# Changing a nanobody against the repressor AseR

The starting design is a 121-residue nanobody modelled against AseR, a helix-turn-helix transcriptional repressor from Bacillales.

Target: MFSYSNAEQILKAMGEETRLKIISYLTRDSFCVCELVELLQMSQPSISQHLKRLREVDIVLEERRGKWSFYSLNKKHEFYTLILHLVSMLPAKEENIQSLVVEGKRVLCE

Starting nanobody: QVQLVESGGGSVQAGGSLRLSCAASGYTDSIDQMAWFRQAPGKGDERVAVIYIEVDVANYADSVKGRFTISQDNAKNTVYLQMNSLKPEDTALYYCASRDDSSFRYGYQNWGQGTQVTVSS

Predicted structure:
Amino acid sequence: MFSYSNAEQILKAMGEETRLKIISYLTRDSFCVCELVELLQMSQPSISQHLKRLREVDIVLEERRGKWSFYSLNKKHEFYTLILHLVSMLPAKEENIQSLVVEGKRVLCE
Amino acid sequence: QVQLVESGGGSVQAGGSLRLSCAASGYTDSIDQMAWFRQAPGKGDERVAVIYIEVDVANYADSVKGRFTISQDNAKNTVYLQMNSLKPEDTALYYCASRDDSSFRYGYQNWGQGTQVTVSS
């Protein structure tokens, strides 16, 4: 059952500038940690810690493919529609994502 | 697997309006989002609008917010881009794209051929 306590924990996990940026990128695509490091210009341990906080409330899903972990937004999350609306109120990130593509391919996680 | 066909492009004076359509056919059951991109001469591609099909939520590039509206007709597997208050800077090849419902697939898997929009001053 969804409760005020559950909503509090989800909102606290989202209520940080870096995690909002991560969520914004994840509405666009799934990413590996290396790509998020490049997009956010932060250390890999810091990005991983932020991703852990988002996974703890099920906002973010992780899938391992070989040696890489890939992250995506949980489309079944009770806050999913709210997250999409929130991101629509924030500055777009299109130019940054384009920098990850070389000859039509995203090469950092290959 | 999915075919996207754009229509509605053309020439218009600054301040005018155009409505683009993107009809999807083929294996459309797994489409998660559809988007409009544009490419102007000497510039890279820009995603101007996206719609998340199941939840019917839209997002826009800052350059077009308040002027462009993306919408959908699920019965026809078609998305629309209403472009109002057009500026010469909006002149570009506009094309639609679709992304399949997969947590771990990158980018947009299907692309249309594009339709030209020309805005004269």

Numbering is sequential along each chain, with no antibody scheme. All structures and binding effects here come from computation, not experiment.

CDR2 lies along the target helix carrying Y80, L84, H85 and S88. CDR3 reaches the target's D29–S30 loop and the strand residue F70. Salt bridges join nanobody R99 to target D29, nanobody D32 and D101 to target K75, and framework R47 to target E94. Each variant is made from, and compared with, the best design so far: the incumbent.

## Y52M/S103H

Y52M/S103H is a poorer predicted binder. In the incumbent, Y52 hydrogen-bonds to the backbone of target T27 and rests on L84, while S103 only grazes the target. Methionine lacks the ring and hydroxyl, but the variant has no reliable pose, so either change could be responsible.

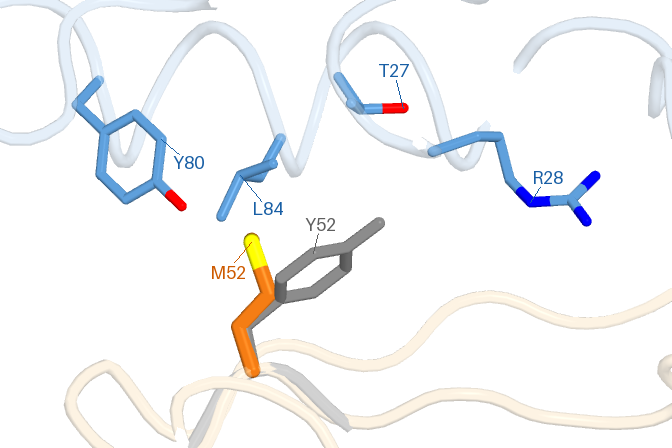
Y52M overlaid on the incumbent's pose near target T27, Y80 and L84, with the old side chain gray, the new one orange and target residues blue. Here and below, any dashes link polar atoms that lie close in one sampled model; some don't hold up in repeat predictions, and the text doesn't count them.

## V55L

V55L is predicted to diminish binding. The CDR2 valine sits against target Y80, and with leucine the complex cannot be placed confidently. The longer side chain may fit poorly in this particular setting.

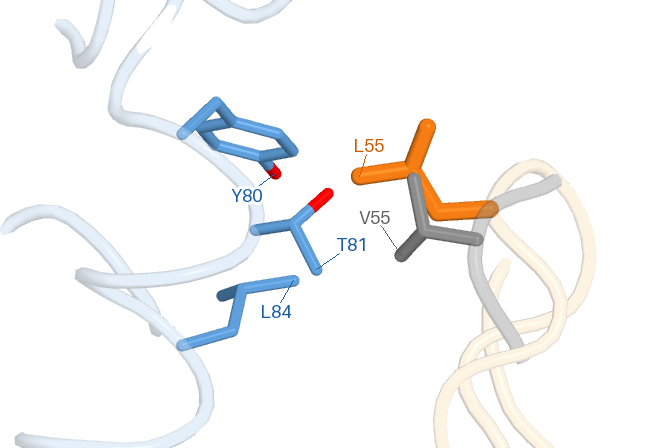
V55L beside target Y80, T81 and L84.

## V57H/G107H

V57H/G107H is inferior by the score. Nanobody V57 contacts target L84 and H85, and the backbone of G107 hydrogen-bonds to target D29. Bulky, polar histidine could disturb either site, and no trustworthy pose emerges to tell them apart.

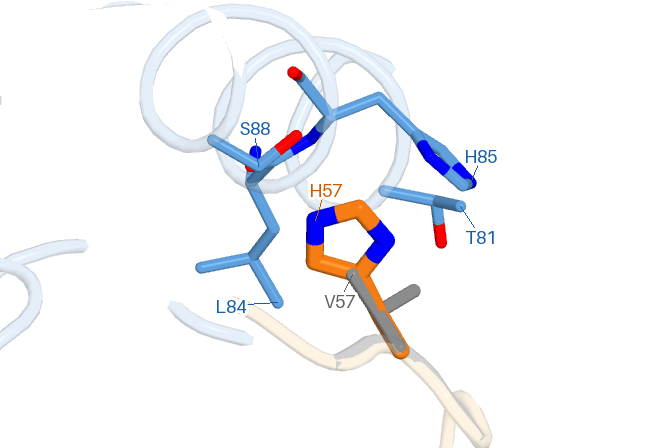
V57H on the incumbent's pose, with target T81, L84, H85 and S88.

## Y52W/N59I

Y52W/N59I is a better predicted binder and becomes the incumbent. W52 trades the tyrosine's hydrogen bond to target T27 for one to Y80, and lies against T27 and L84. I59 keeps the asparagine's contact with target S88 and adds V87. Both plausibly suit the helix's nonpolar face.

The pose also shifts. Nanobody R105 gains a salt bridge to target E35 and contact with F70, while nanobody Y106 leaves F70 and V55 leaves target Y80.

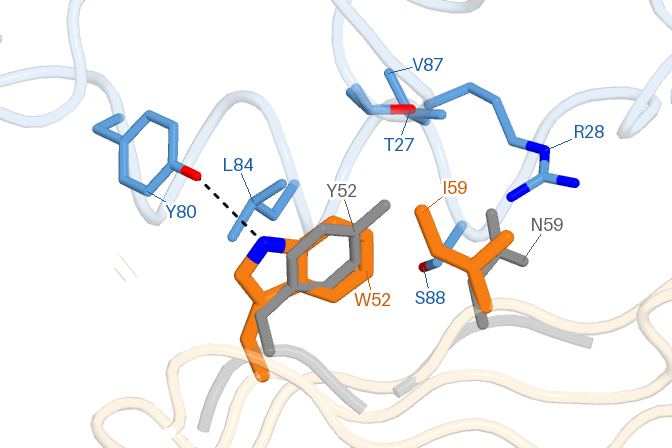
Y52W and N59I among target T27, Y80, L84, V87 and S88.

## D32T/R99Y

For D32T/R99Y, the predicted effect is strongly negative. D32 in CDR1 pairs with target K75, while R99 in CDR3 pairs with target D29 and hydrogen-bonds to the R28 backbone. Neutral replacements cannot form either salt bridge, which may explain why no dependable pose is found.

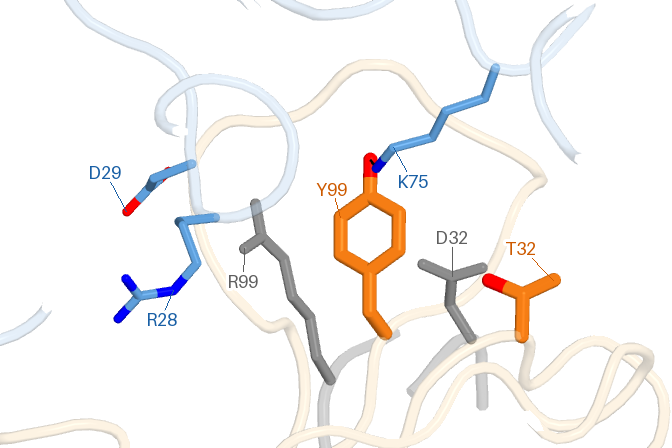
R99Y and D32T with target R28, D29 and K75.

## F104S/R105P

F104S/R105P is expected to be a much weaker binder. Nanobody F104 lies on target R65 and F70, next to the R105 salt bridge with E35. The changes remove a ring and a charge, and proline restricts the backbone. The pose becomes uncertain, leaving their separate costs unknown.

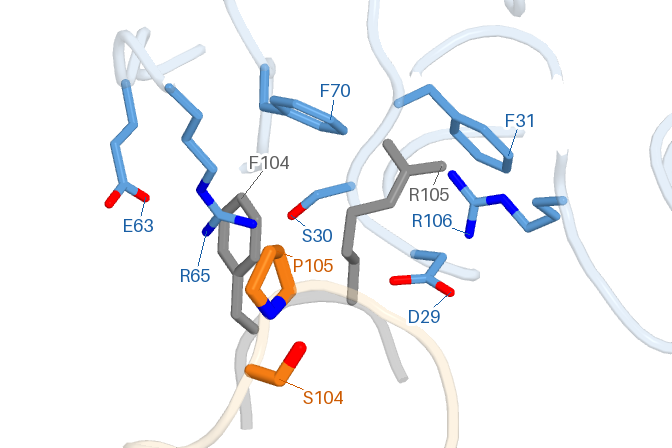
R105P and F104S near target S30, R65 and F70.

## Y108F

Y108F is a poorer predicted binder. The CDR3 tyrosine only brushes target R28, and phenylalanine makes no consistent contact. Nearby, F104 loses target R65 and F70, and R105 gives up E35 and approaches the like-charged R65. The hydroxyl may therefore help hold the loop's shape.

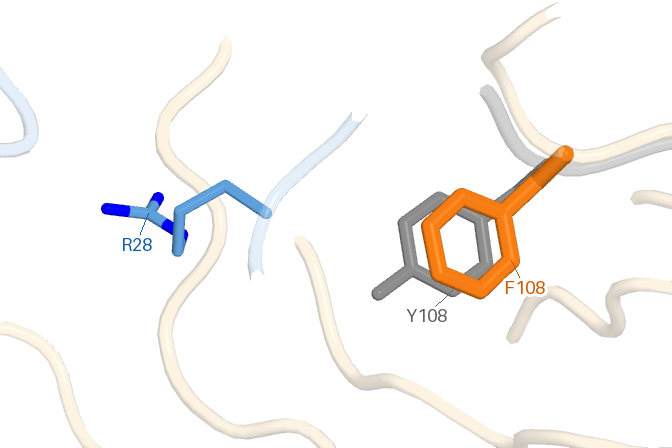
Y108F near target R28.

## V55T/R105L

V55T/R105L is predicted to diminish binding sharply, and its placement is unreliable. Threonine adds polarity where V55 now touches target T81, and leucine cannot replace R105's salt bridge to target E35. Either could contribute.

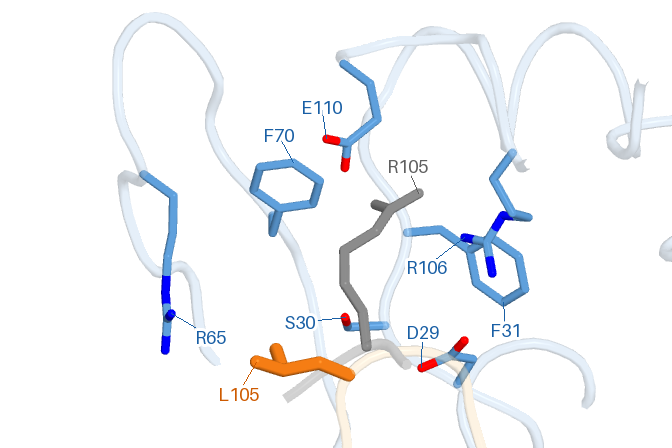
R105L on the incumbent's pose, near target S30, F70 and E110.

## R105E/Y108L

R105E/Y108L is far inferior by the score. Glutamate puts a negative charge where arginine paired with target E35, so repulsion is plausible. However, the ring of nanobody Y108, which skims target R28, goes too, and there is no convincing pose to inspect.

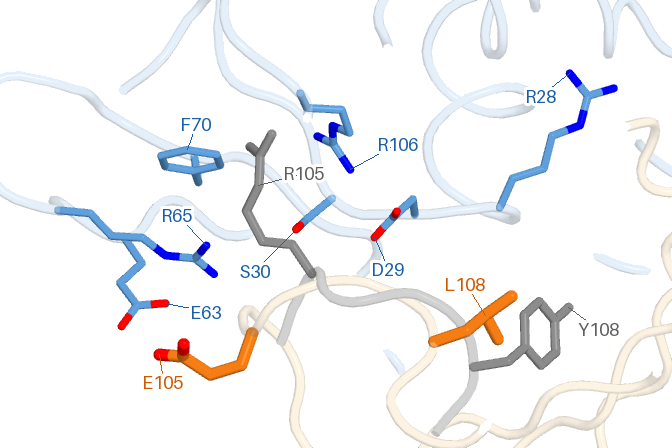
R105E and Y108L with target R28, S30, E63 and F70.

## R105G/G107H

R105G/G107H is a much poorer predicted binder. G105 loses the arginine's hold on target E35 and F70 and only skims S30, R65 and S72. H107 makes no stable contact where glycine grazed target D29. Nanobody F104 also moves from target R65 and F70 to S72, and W52 leaves T27, suggesting that the disturbance spreads.

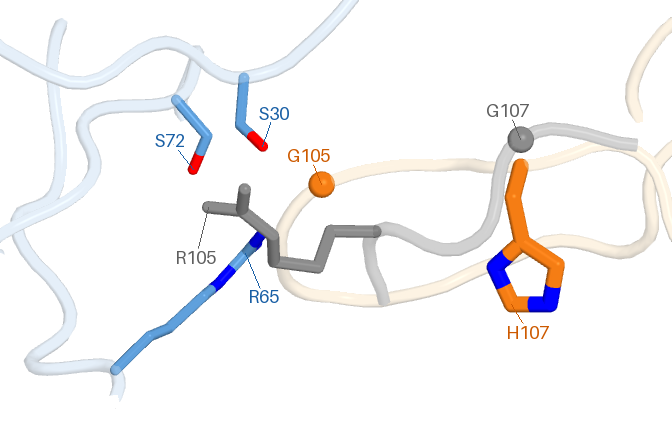
R105G and G107H near target S30, R65 and S72, with the incumbent overlaid on the new pose.

## V55L/Y106G

V55L/Y106G is predicted to boost binding greatly and takes over as incumbent. L55 rests on target Y80, where valine touched T81. Nanobody Y106 had no lasting contact, whereas G106 forms a backbone hydrogen bond to target D29, and F104 gains contact with S30. Glycine may let CDR3 settle closer to that loop.

V55L alone was unfavorable in the starting design, but both the background and the accompanying change differ here, so the credit cannot be divided.

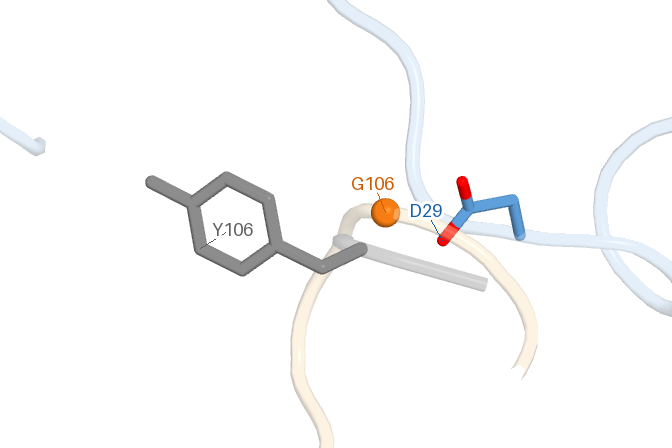
Y106G beside target D29.

## I59N

The reversion I59N is expected to be a much weaker binder. Asparagine keeps target S88 but loses V87, and nanobody W52 loses its hydrogen bond to Y80. This single change isolates the value of I59, which probably both covers V87 and steadies CDR2.

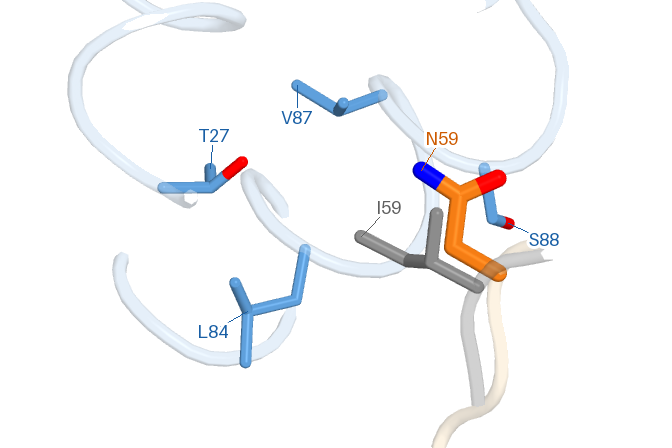
I59N with target T27, L84, V87 and S88.

## D101E/R105I

The predicted effect of D101E/R105I is heavily negative, with no well-defined pose. Glutamate preserves the charge of nanobody D101, which lightly touches target K75. Isoleucine cannot reproduce R105's salt bridge to target E35, making it the likelier cause, though that is not isolated.

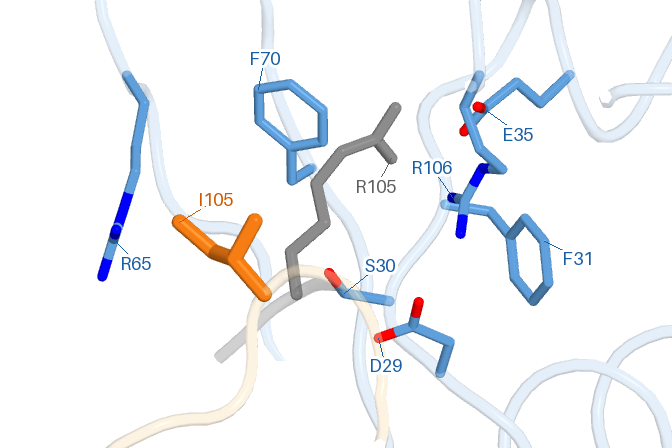
R105I on the incumbent's pose, near target S30, E35 and F70.

## F104I

F104I leaves predicted binding about the same, so the incumbent stays. Isoleucine keeps the backbone hydrogen bond to target S30 but loses the ring's packing against S30, E63, R65 and F70. Those side-chain contacts apparently matter less than their extent suggests.

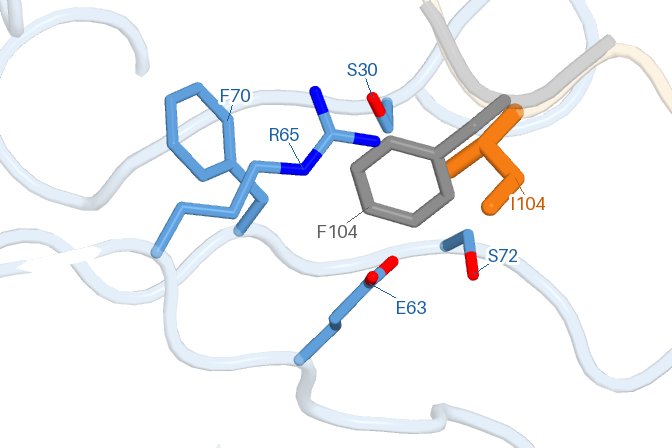
F104I with target S30, E63, R65 and F70.

## D101F/F104D

D101F/F104D is far inferior by the score. It removes a nanobody acid near target K75 and introduces one near target E63 and F70. Unlike isoleucine, aspartate at 104 could repel E63 and be costly to bury, but without a credible pose this remains a guess.

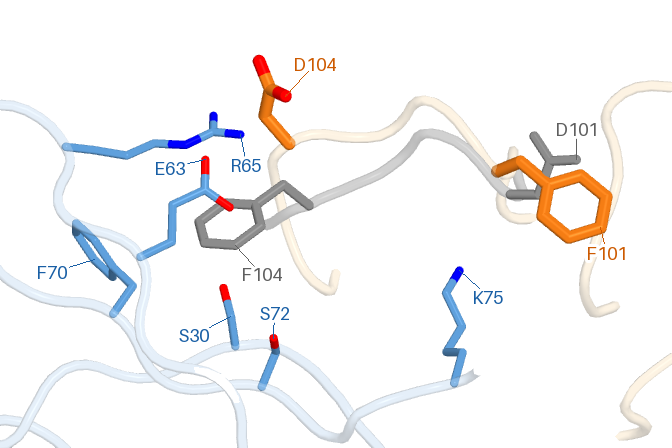
F104D and D101F on the incumbent's pose, with target E63, F70 and K75.

## S103A

S103A is superior by the score and is carried forward. Neither serine nor alanine at this CDR3 position touches the target consistently, so direct contacts do not explain the gain. Nanobody R105 adds a salt bridge to target E110, perhaps through a loop adjustment, although framework E46 also nears the like-charged target E95.

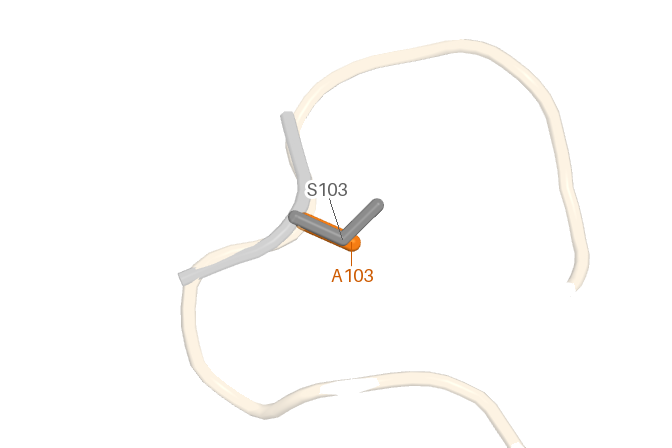
S103A, with no target residue close enough to draw.

## F104Y/R105H

F104Y/R105H is expected to be a far weaker binder, and its pose is unresolved. Tyrosine adds a hydroxyl to the ring lying by target E63, R65 and F70. Histidine, shorter and mostly neutral, is unlikely to maintain R105's salt bridges to target E35 and E110. Either change may contribute.

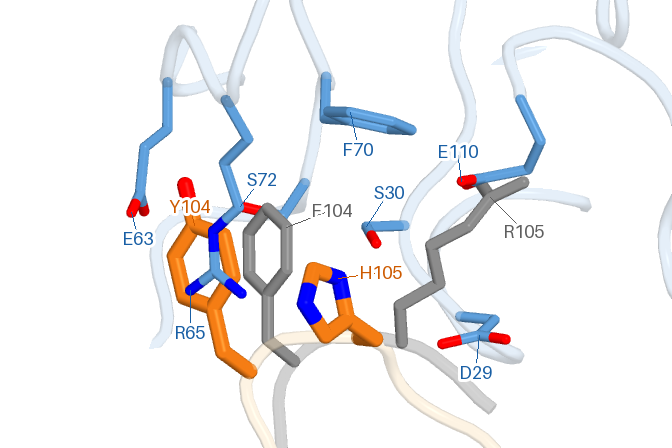
R105H and F104Y on the incumbent's pose, near target E63, F70 and E110.

## What this target wants

The best design carries Y52W/V55L/N59I/S103A/Y106G. It is a far better predicted binder than the start, with a confidently modelled interface.

Final nanobody: QVQLVESGGGSVQAGGSLRLSCAASGYTDSIDQMAWFRQAPGKGDERVAVIWIELDVAIYADSVKGRFTISQDNAKNTVYLQMNSLKPEDTALYYCASRDDSAFRGGYQNWGQGTQVTVSS

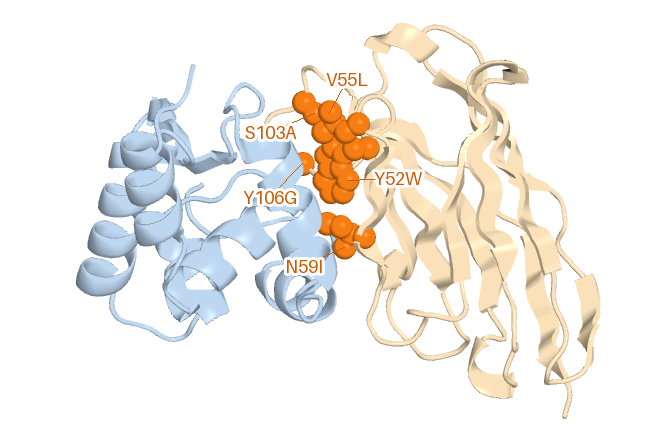
The final complex, with the target pale blue, the nanobody pale orange and the changed side chains as orange spheres.

Along the target's Y80–S88 helix, the predictions favor a hydrophobic CDR2: tryptophan at 52, leucine at 55, valine at 57 and isoleucine at 59. Support is clearest for I59, while L55 is favorable only in a combination.

At the target's D29–S30 loop, they favor CDR3 backbone hydrogen bonds, with glycine at 106 and 107 and a small alanine at 103. Position 104 accepts phenylalanine or isoleucine, and 108 prefers tyrosine to phenylalanine.

They also favor complementary charges: nanobody R105 facing target E35 and E110, R99 facing D29, and D101 facing K75. Every variant that replaces R105 is a much poorer predicted binder, although each carries a second change. By these predictions, avoid removing those charges, putting bulk at 107, or making the helix-facing CDR2 residues polar.